# Mutating a nanobody against a DUF6894 domain-containing protein

Target, a DUF6894 domain-containing protein from Phenylobacterium sp.: MSRYYFHVQNGGLLKDEEGTDLEHADAARIEAAKLLGQLVAERPEDIWLGDAFTITVKDDAGLTMFLLDLAVTTSSAAPPCRLTRR

Starting nanobody, numbered sequentially along the chain: QVQLVESGGGLAQAGGSLRLSCAASGRISRHSIMAWFRQPPGKEREFVAAGTHTLRKIYYADSVKGRFTISRDNAKNTVYLQMNSLKPEDTAVYYCAAGLTFDPYDPDEYSYWGQGTQVTVSS

Computed backbone of the complex, before any changes:
């Protein structure tokens, strides 16, 4: 059992001060993926406005285990984005 | 996917107490913050209280500190607001909110909202 912290960066920082007890890092990988999916579902405009979504997962010693980045690339053929941050 | 339903509002006398409940249907992420906002008559919605999944971090508006207490029952997927020492200024529609938010105080950061419950405090 280890405690993992899931910090989210998207223009600002959502620091995870609570943490989650998980059996090992593979469980933390799955949790990070679920969190990314939930963020995109709740904030779908944000991924189109230039700010990256990065989830940084750290253990209780402060060591970074992995990062999960969402990147978006737009073709020059696409019309200009008109979405705004809510 | 997530619906929030408030209950427990009503009429109270100044100095009295009420307990609000917010039951969530569907799955709320353990990373979500659940919060209470209120809208007094003729005013904009204002922050009341918020807490993380296990309440390791709790936020209160200055106007309610020491009088209101947020709590949770995660087995029932329910958040509570215990309101003590009520004042007429606490009269408002109280809303439950939830979301993956970067700013617990900002109502625009919350994705899920209840329909509200009326609290009226008479002098």
């Amino acid at each position: 059992m280890s405690r993992y912290y899931f910090h989210v960066q998207n223009g600002g920082l959502l620091k995870d001060e609570e943490g989650t007890d998980l059996e090992h890092a593979d469980a933390a990988r799955i949790e990070a993926a679920k969190l990314l999916g939930q963020l995109v579902a709740e904030r779908p405009e944000d991924i189109w406005l230039g700010d990256a979504f990065t989830i940084t997962v750290k253990d209780d010693a402060g060591l970074t285990m992995f990062l999960l980045d969402l990147a978006v690339t737009t073709s020059s053929a696409a019309p200009p984005c008109r979405l705004t941050r809510r | 996917q997530v619906q929030l339903v408030e209950s427990g509002g009503g009429l109270a006398q100044a100095g009295g107490s009420l307990r609000l409940s917010c039951a969530a249907s569907g799955r709320i992420s353990r990373h979500s913050i659940m919060a209470w906002f209120r809208q007094p008559p003729g005013k904009e919605r204002e922050f009341v209280a918020a807490g993380t999944h296990t309440l390791r971090k709790i936020y209160y508006a200055d106007s309610v500190k020491g009088r209101f207490t947020i709590s949770r029952d995660n087995a029932k997927n329910t958040v509570y607001l215990q309101m003590n020492s009520l004042k007429p200024e606490d009269t408002a529609v109280y809303y439950c909110a939830a979301g993956l938010t970067f700013d617990p105080y900002d109502p625009d950061e919350y994705s899920y909202w209840g329909q509200g419950t009326q609290v009226t405090v008479s002098s």

All structures, and all judgments of whether a mutation strengthened, weakened or preserved binding, were computed rather than measured.

Step 1. F to E at position 102, in CDR3, made computed binding go down. The phenylalanine had rested against the target's V8, L14 and R43. Glutamate might in principle pair with the arginine, but it is a poor partner for valine and leucine, so lost nonpolar contact was the likely cost. The variant could not be placed on the target with confidence.

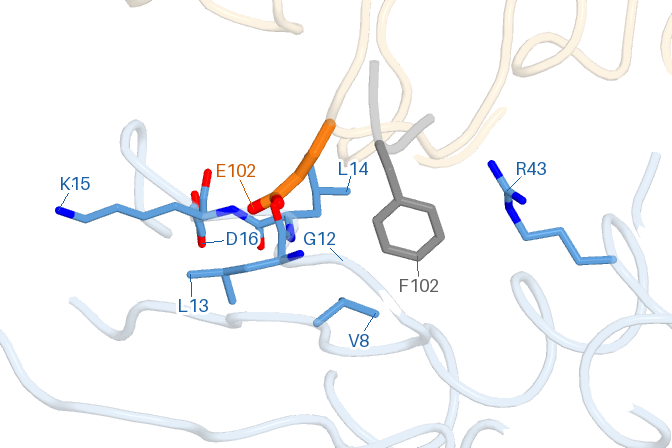
F to E at position 102, overlaid on the earlier pose near V8, L14 and R43, with the old side chain gray, the new one orange and target residues blue. Throughout, dashed lines are the polar contacts of just the one model drawn; the description keeps to bonds found in a majority of the models.

Step 2. With L to G at position 55, in CDR2, the nanobody was predicted to bind more weakly. The leucine had only grazed the target's E18, and the variant's placement was uncertain, so contacts did not explain the loss. Glycine may have loosened the loop, whose neighboring residues held E18.

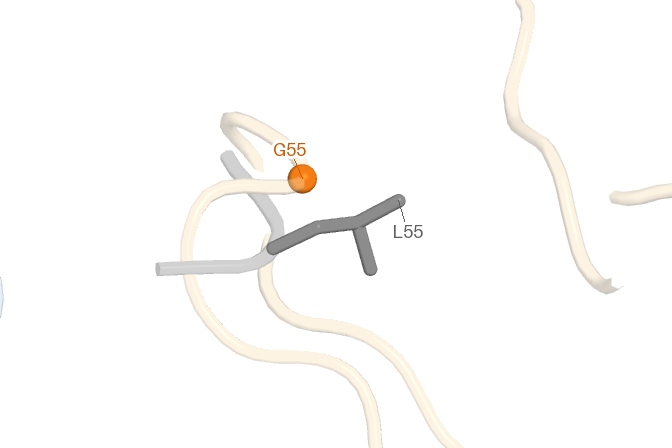
L to G at position 55, with no target residue near enough to be shown.

Step 3. R to H at position 56, in CDR2, left computed binding about level, and the starting design remained the incumbent. The arginine had lain against the target's E18, close to the like charge of R3. Histidine avoided that repulsion, kept contact with E18, and both touched and hydrogen-bonded to E17. Elsewhere, the binder's F102 reached target L39 and its S111 bonded to the backbone of E42, while its H53 lost a backbone hydrogen bond to E18. The gains and losses apparently canceled.

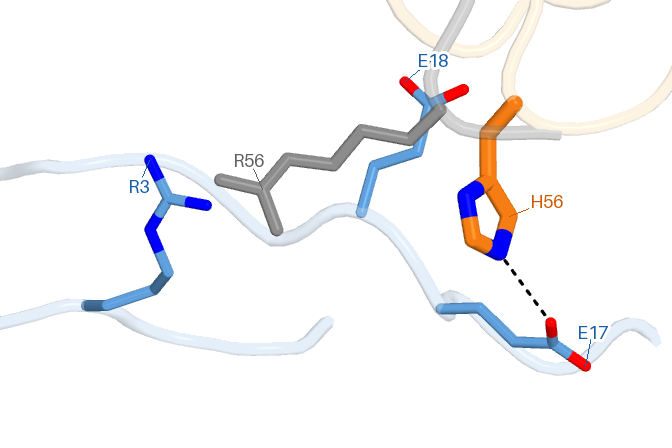
R to H at position 56, beside target residues R3, E17 and E18.

Step 4. L to F at position 55 came out behind in the prediction. The variant had no reliable placement, and the leucine's faint contact with target E18 offered little explanation. With glycine also unfavorable, neither removing the side chain nor enlarging it had helped.

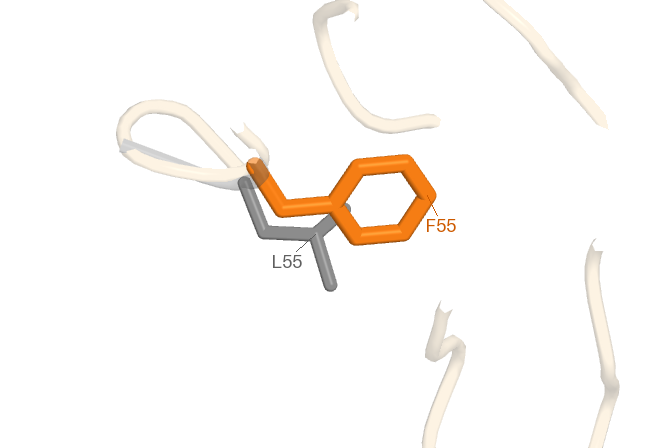
L to F at position 55, overlaid on the earlier pose, with no target residue in range.

Step 5. Computed binding fell with G to N at position 99, in CDR3. The glycine had just brushed E42, a helix residue of the target, and the variant's position was unresolved. An added side chain may have crowded this spot or altered the backbone leading into the binder's L100, which lay against target L35, Q38, L39 and E42.

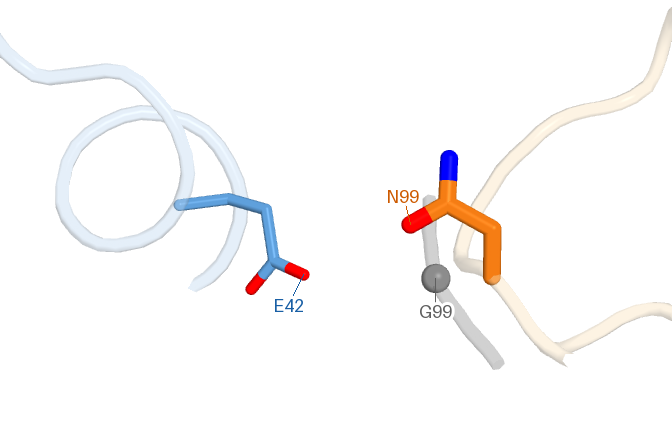
G to N at position 99, next to the target's E42.

Step 6. R to Y at position 30, in CDR1, weakened predicted binding. The arginine had leaned on T20 in a target strand, with the acidic E31 nearby. No dependable arrangement emerged for the variant, but a rigid, neutral ring plausibly suited this polar spot less well than a flexible, positive chain.

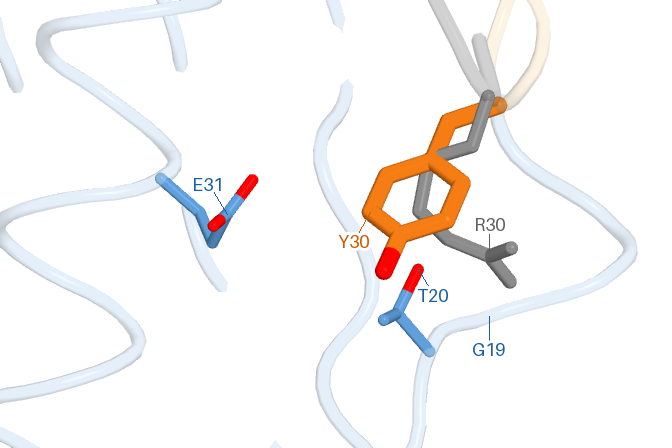
R to Y at position 30, with target residues G19, T20 and E31.

Step 7. The mutation Y to E at position 110, in CDR3, also lowered computed binding. The tyrosine had made only marginal contact with the target's R86, and the prospect of pairing opposite charges brought no net benefit. The variant's binding mode was unclear; the ring may have mattered chiefly in supporting the nanobody's own loop.

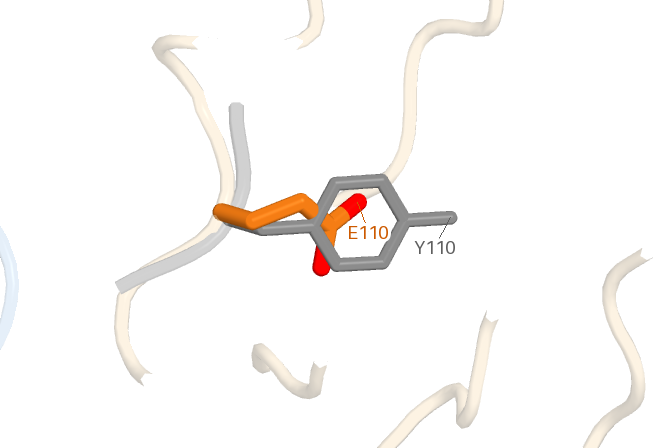
Y to E at position 110, with no target residue close enough to appear.

Step 8. F to D at position 102 fell behind the incumbent in the prediction. Like glutamate, aspartate put a charge where the ring had covered the target's V8, L14 and R43, and it too gave no trustworthy complex. The two results suggested that this patch needed nonpolar surface more than a countercharge for R43.

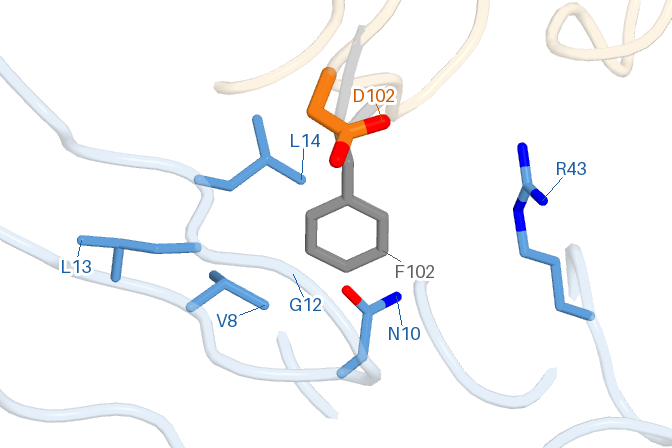
F to D at position 102, among target residues including V8, L14 and R43.

Step 9. After T to L at position 101, in CDR3, computed binding went down. The threonine had sat at the edge of contact with the target's L14 and R43. Although leucine offered more hydrophobic surface, the variant could not be positioned reliably, perhaps because a larger side chain did not fit between the binder's L100 and F102 and the target.

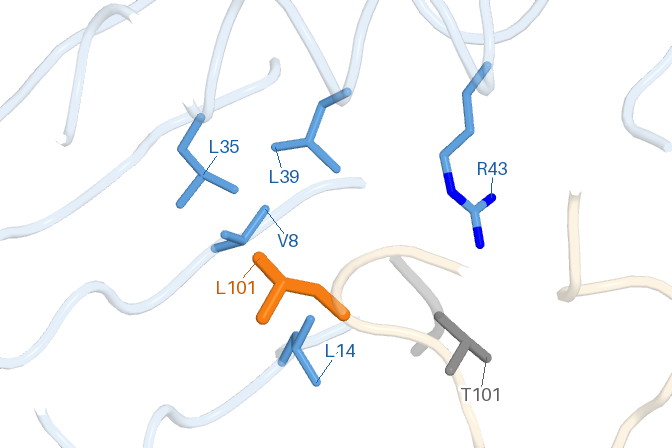
T to L at position 101, overlaid on the earlier pose near target V8, L14, L35, L39 and R43.

Step 10. F to G at position 102 was predicted to bind far more weakly. Glycine left no side chain to meet the target's V8, L14 and R43, and the complex became uncertain. Since this mutation added no charge, the missing ring, possibly together with a floppier loop, seemed enough to cause a large loss.

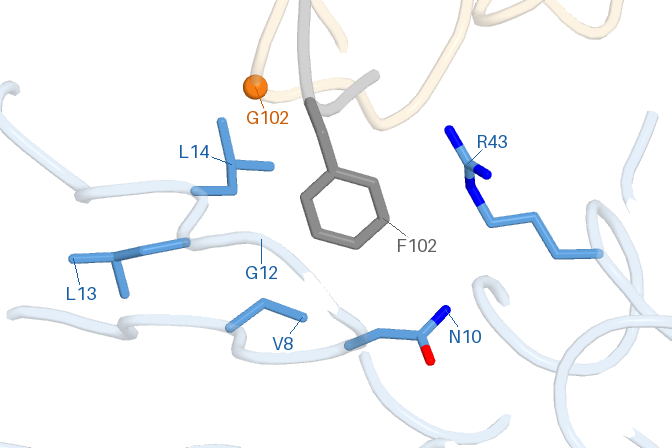
G in place of F at position 102, overlaid on the earlier pose near target V8, L14 and R43.

Step 11. S to T at position 111, in CDR3, raised computed binding, and this variant became the incumbent. The serine had touched the target's E42 and hydrogen-bonded to both E42 and R86. Threonine retained only the bond to E42 in this model, so the contacts did not account for the gain. Its branched side chain may have steadied the backbone while still supplying a hydroxyl.

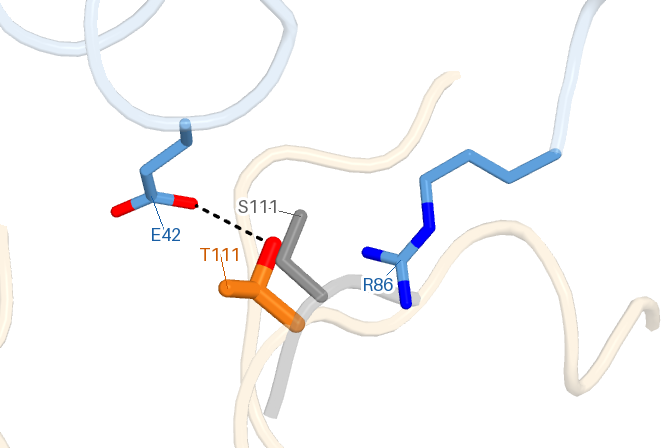
S to T at position 111, with the target's E42 and R86.

Step 12. T to Y at position 101, made on the new incumbent, sent computed binding sharply down. The threonine had scarcely reached the target's L14 and R43, and the tyrosine variant found no convincing placement. Leucine had been costly here and the bulkier tyrosine was very costly, a pattern consistent with limited room.

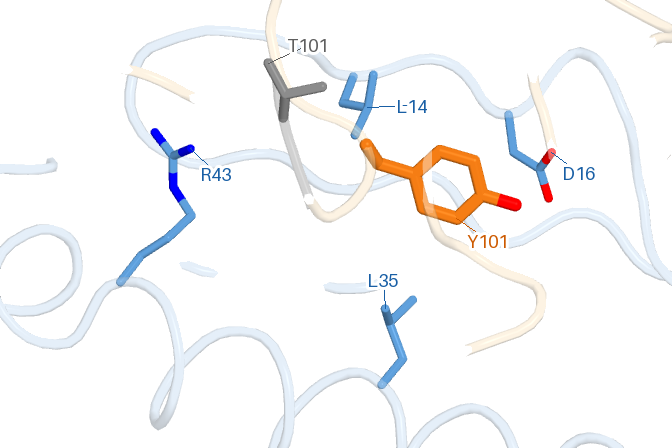
T to Y at position 101, overlaid on the earlier pose near target L14, D16, L35 and R43.

Step 13. The variant with L to Y at position 55 came out behind in the prediction, with its position on the target in doubt. Glycine and both aromatic residues had now fared worse than a leucine that hardly met target E18. Leucine may have helped shape CDR2, though the contacts could not establish this.

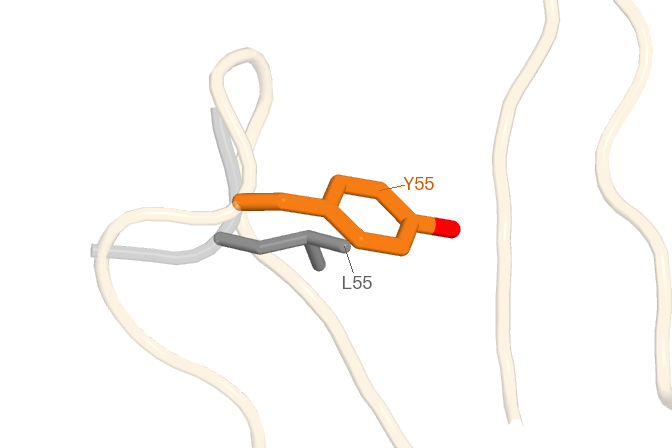
L to Y at position 55, with no target residue within drawing distance.

Step 14. Y to G at position 112, in CDR3, caused a large drop in computed binding. The tyrosine touched the target's E42 only lightly in the incumbent, though more fully in the starting model. That seemed too little to explain the drop alone. The variant's arrangement was uncertain, and replacing a ring with glycine may have destabilized the base of the loop.

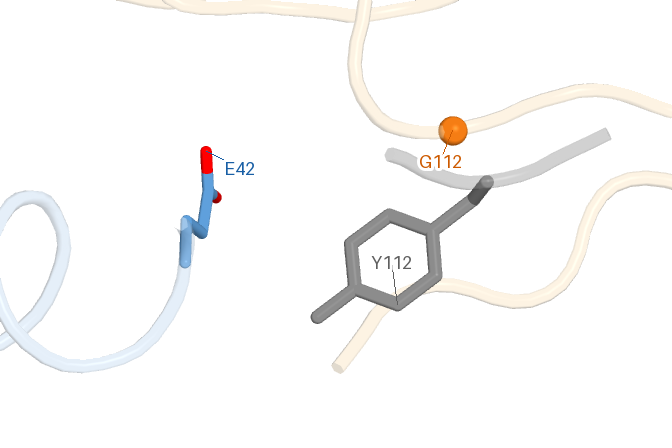
Y to G at position 112, beside the target's E42.

Step 15. For R to Y at position 56, the prediction was weaker binding. The arginine had contacted the target's R3 and E18, despite sharing a charge with R3. Tyrosine lay against E17 and E18 instead, and the binder's H53 lost its backbone hydrogen bond to E18. Histidine had given up the same bond but formed one to E17, which may be why it broke even and tyrosine did not. Removing the repulsion was evidently not enough.

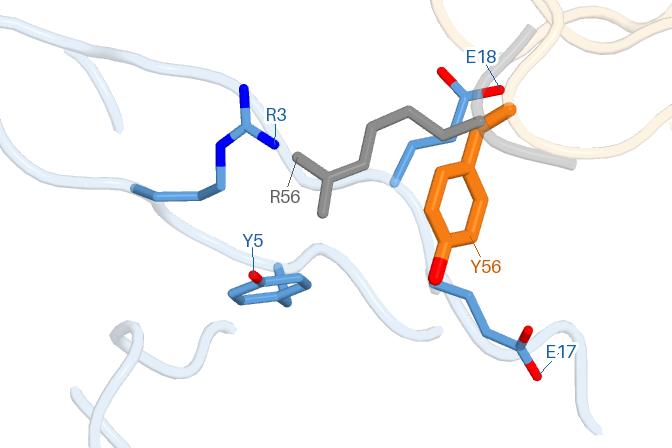
R to Y at position 56, with target residues R3, Y5, E17 and E18.

Step 16. K to A at position 57, in CDR2, came out ahead in the prediction and was carried forward alongside T111. In the incumbent, the lysine had formed a salt bridge with the target's E17, whereas alanine only skimmed E17 and E18. The backbone hydrogen bond from the binder's H53 to E18 gave way to one from its R56. An exposed salt bridge often contributes little, and the shorter side chain may have let the loop settle more favorably.

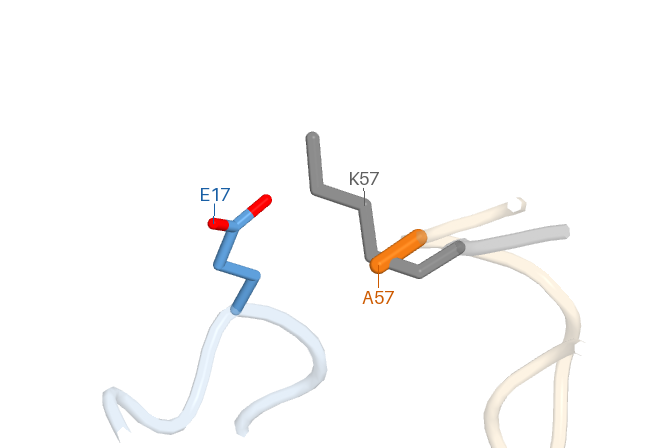
K to A at position 57, next to the target's E17.

Step 17. With T to W at position 52, in CDR2, predicted binding became much weaker. The threonine had nestled against E18, in a target loop, and hydrogen-bonded to it. Tryptophan removed the hydroxyl and added considerable bulk, either of which could have disrupted that fit. The variant yielded no credible pose to distinguish the two.

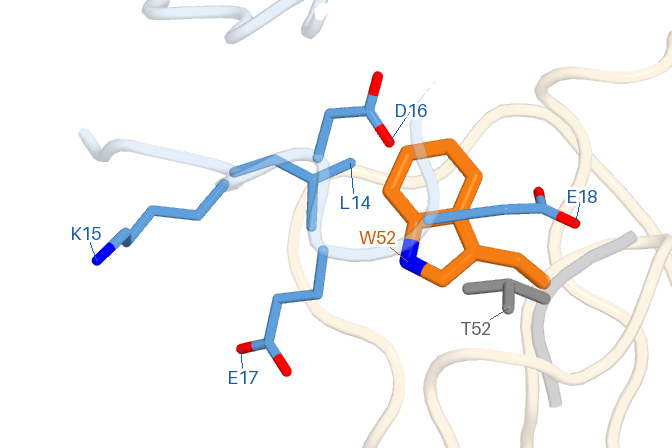
T to W at position 52, along the target's stretch from L14 to E18.

Step 18. E to D at position 109, in CDR3, was predicted to bind more tightly and joined T111 and A57 in the incumbent. The glutamate had formed a salt bridge with the target's R43. Aspartate preserved it and added a backbone hydrogen bond to the same residue, although the binder's R30 lost a salt bridge with target E31. The shorter acid probably allowed a closer fit around R43.

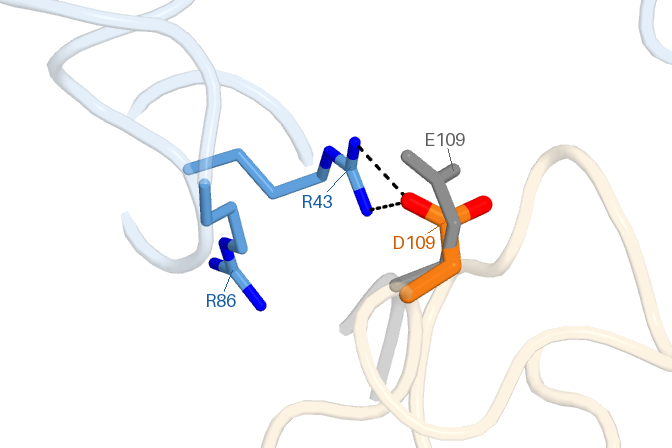
E to D at position 109, with the target's R43 and R86.

The best design overall carried K to A at position 57, E to D at position 109 and S to T at position 111. It was predicted to bind far more tightly than the starting nanobody, with moderate confidence in the modelled interface.

Final sequence: QVQLVESGGGLAQAGGSLRLSCAASGRISRHSIMAWFRQPPGKEREFVAAGTHTLRAIYYADSVKGRFTISRDNAKNTVYLQMNSLKPEDTAVYYCAAGLTFDPYDPDDYTYWGQGTQVTVSS

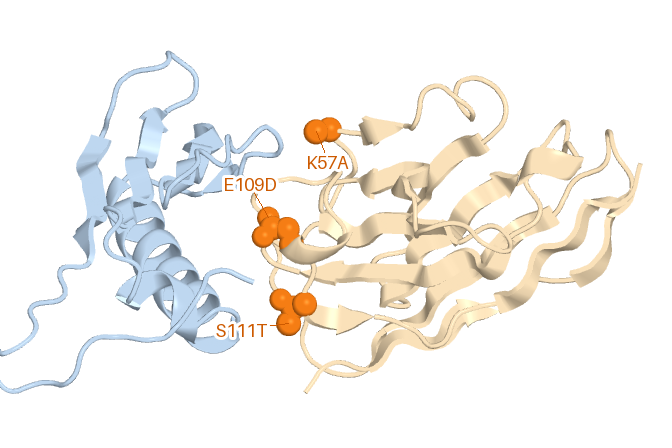
The whole final complex, with the target pale blue, the nanobody pale orange and the side chains that differ from the start as orange spheres.

The predictions favored a CDR3 that combined nonpolar contact with short polar side chains. The binder's F102 covered target V8, N10, L14 and R43, and its L100, never mutated, lay against Q38, L39 and E42 while making backbone hydrogen bonds to E42 and R43. Aspartate was preferred at 109, opposite R43, and threonine at 111, where the final model showed hydrogen bonds to both E42 and R86. Glycine at 99, threonine at 101 and tyrosine at 110 and 112 were best retained.

In CDR2, the predictions favored holding the target's E18 with small hydroxyl-bearing residues, T52 and the untested T54, supported by leucine at 55, arginine or histidine at 56, and alanine at 57. In CDR1, arginine was preferred to tyrosine against target T20, while the untested S29 bonded to Q38 and H31 met F6, E31 and L35. The changes to avoid were acids at 102 or 110, glycine at 55, 102 or 112, and added bulk at 52, 55, 99 or 101.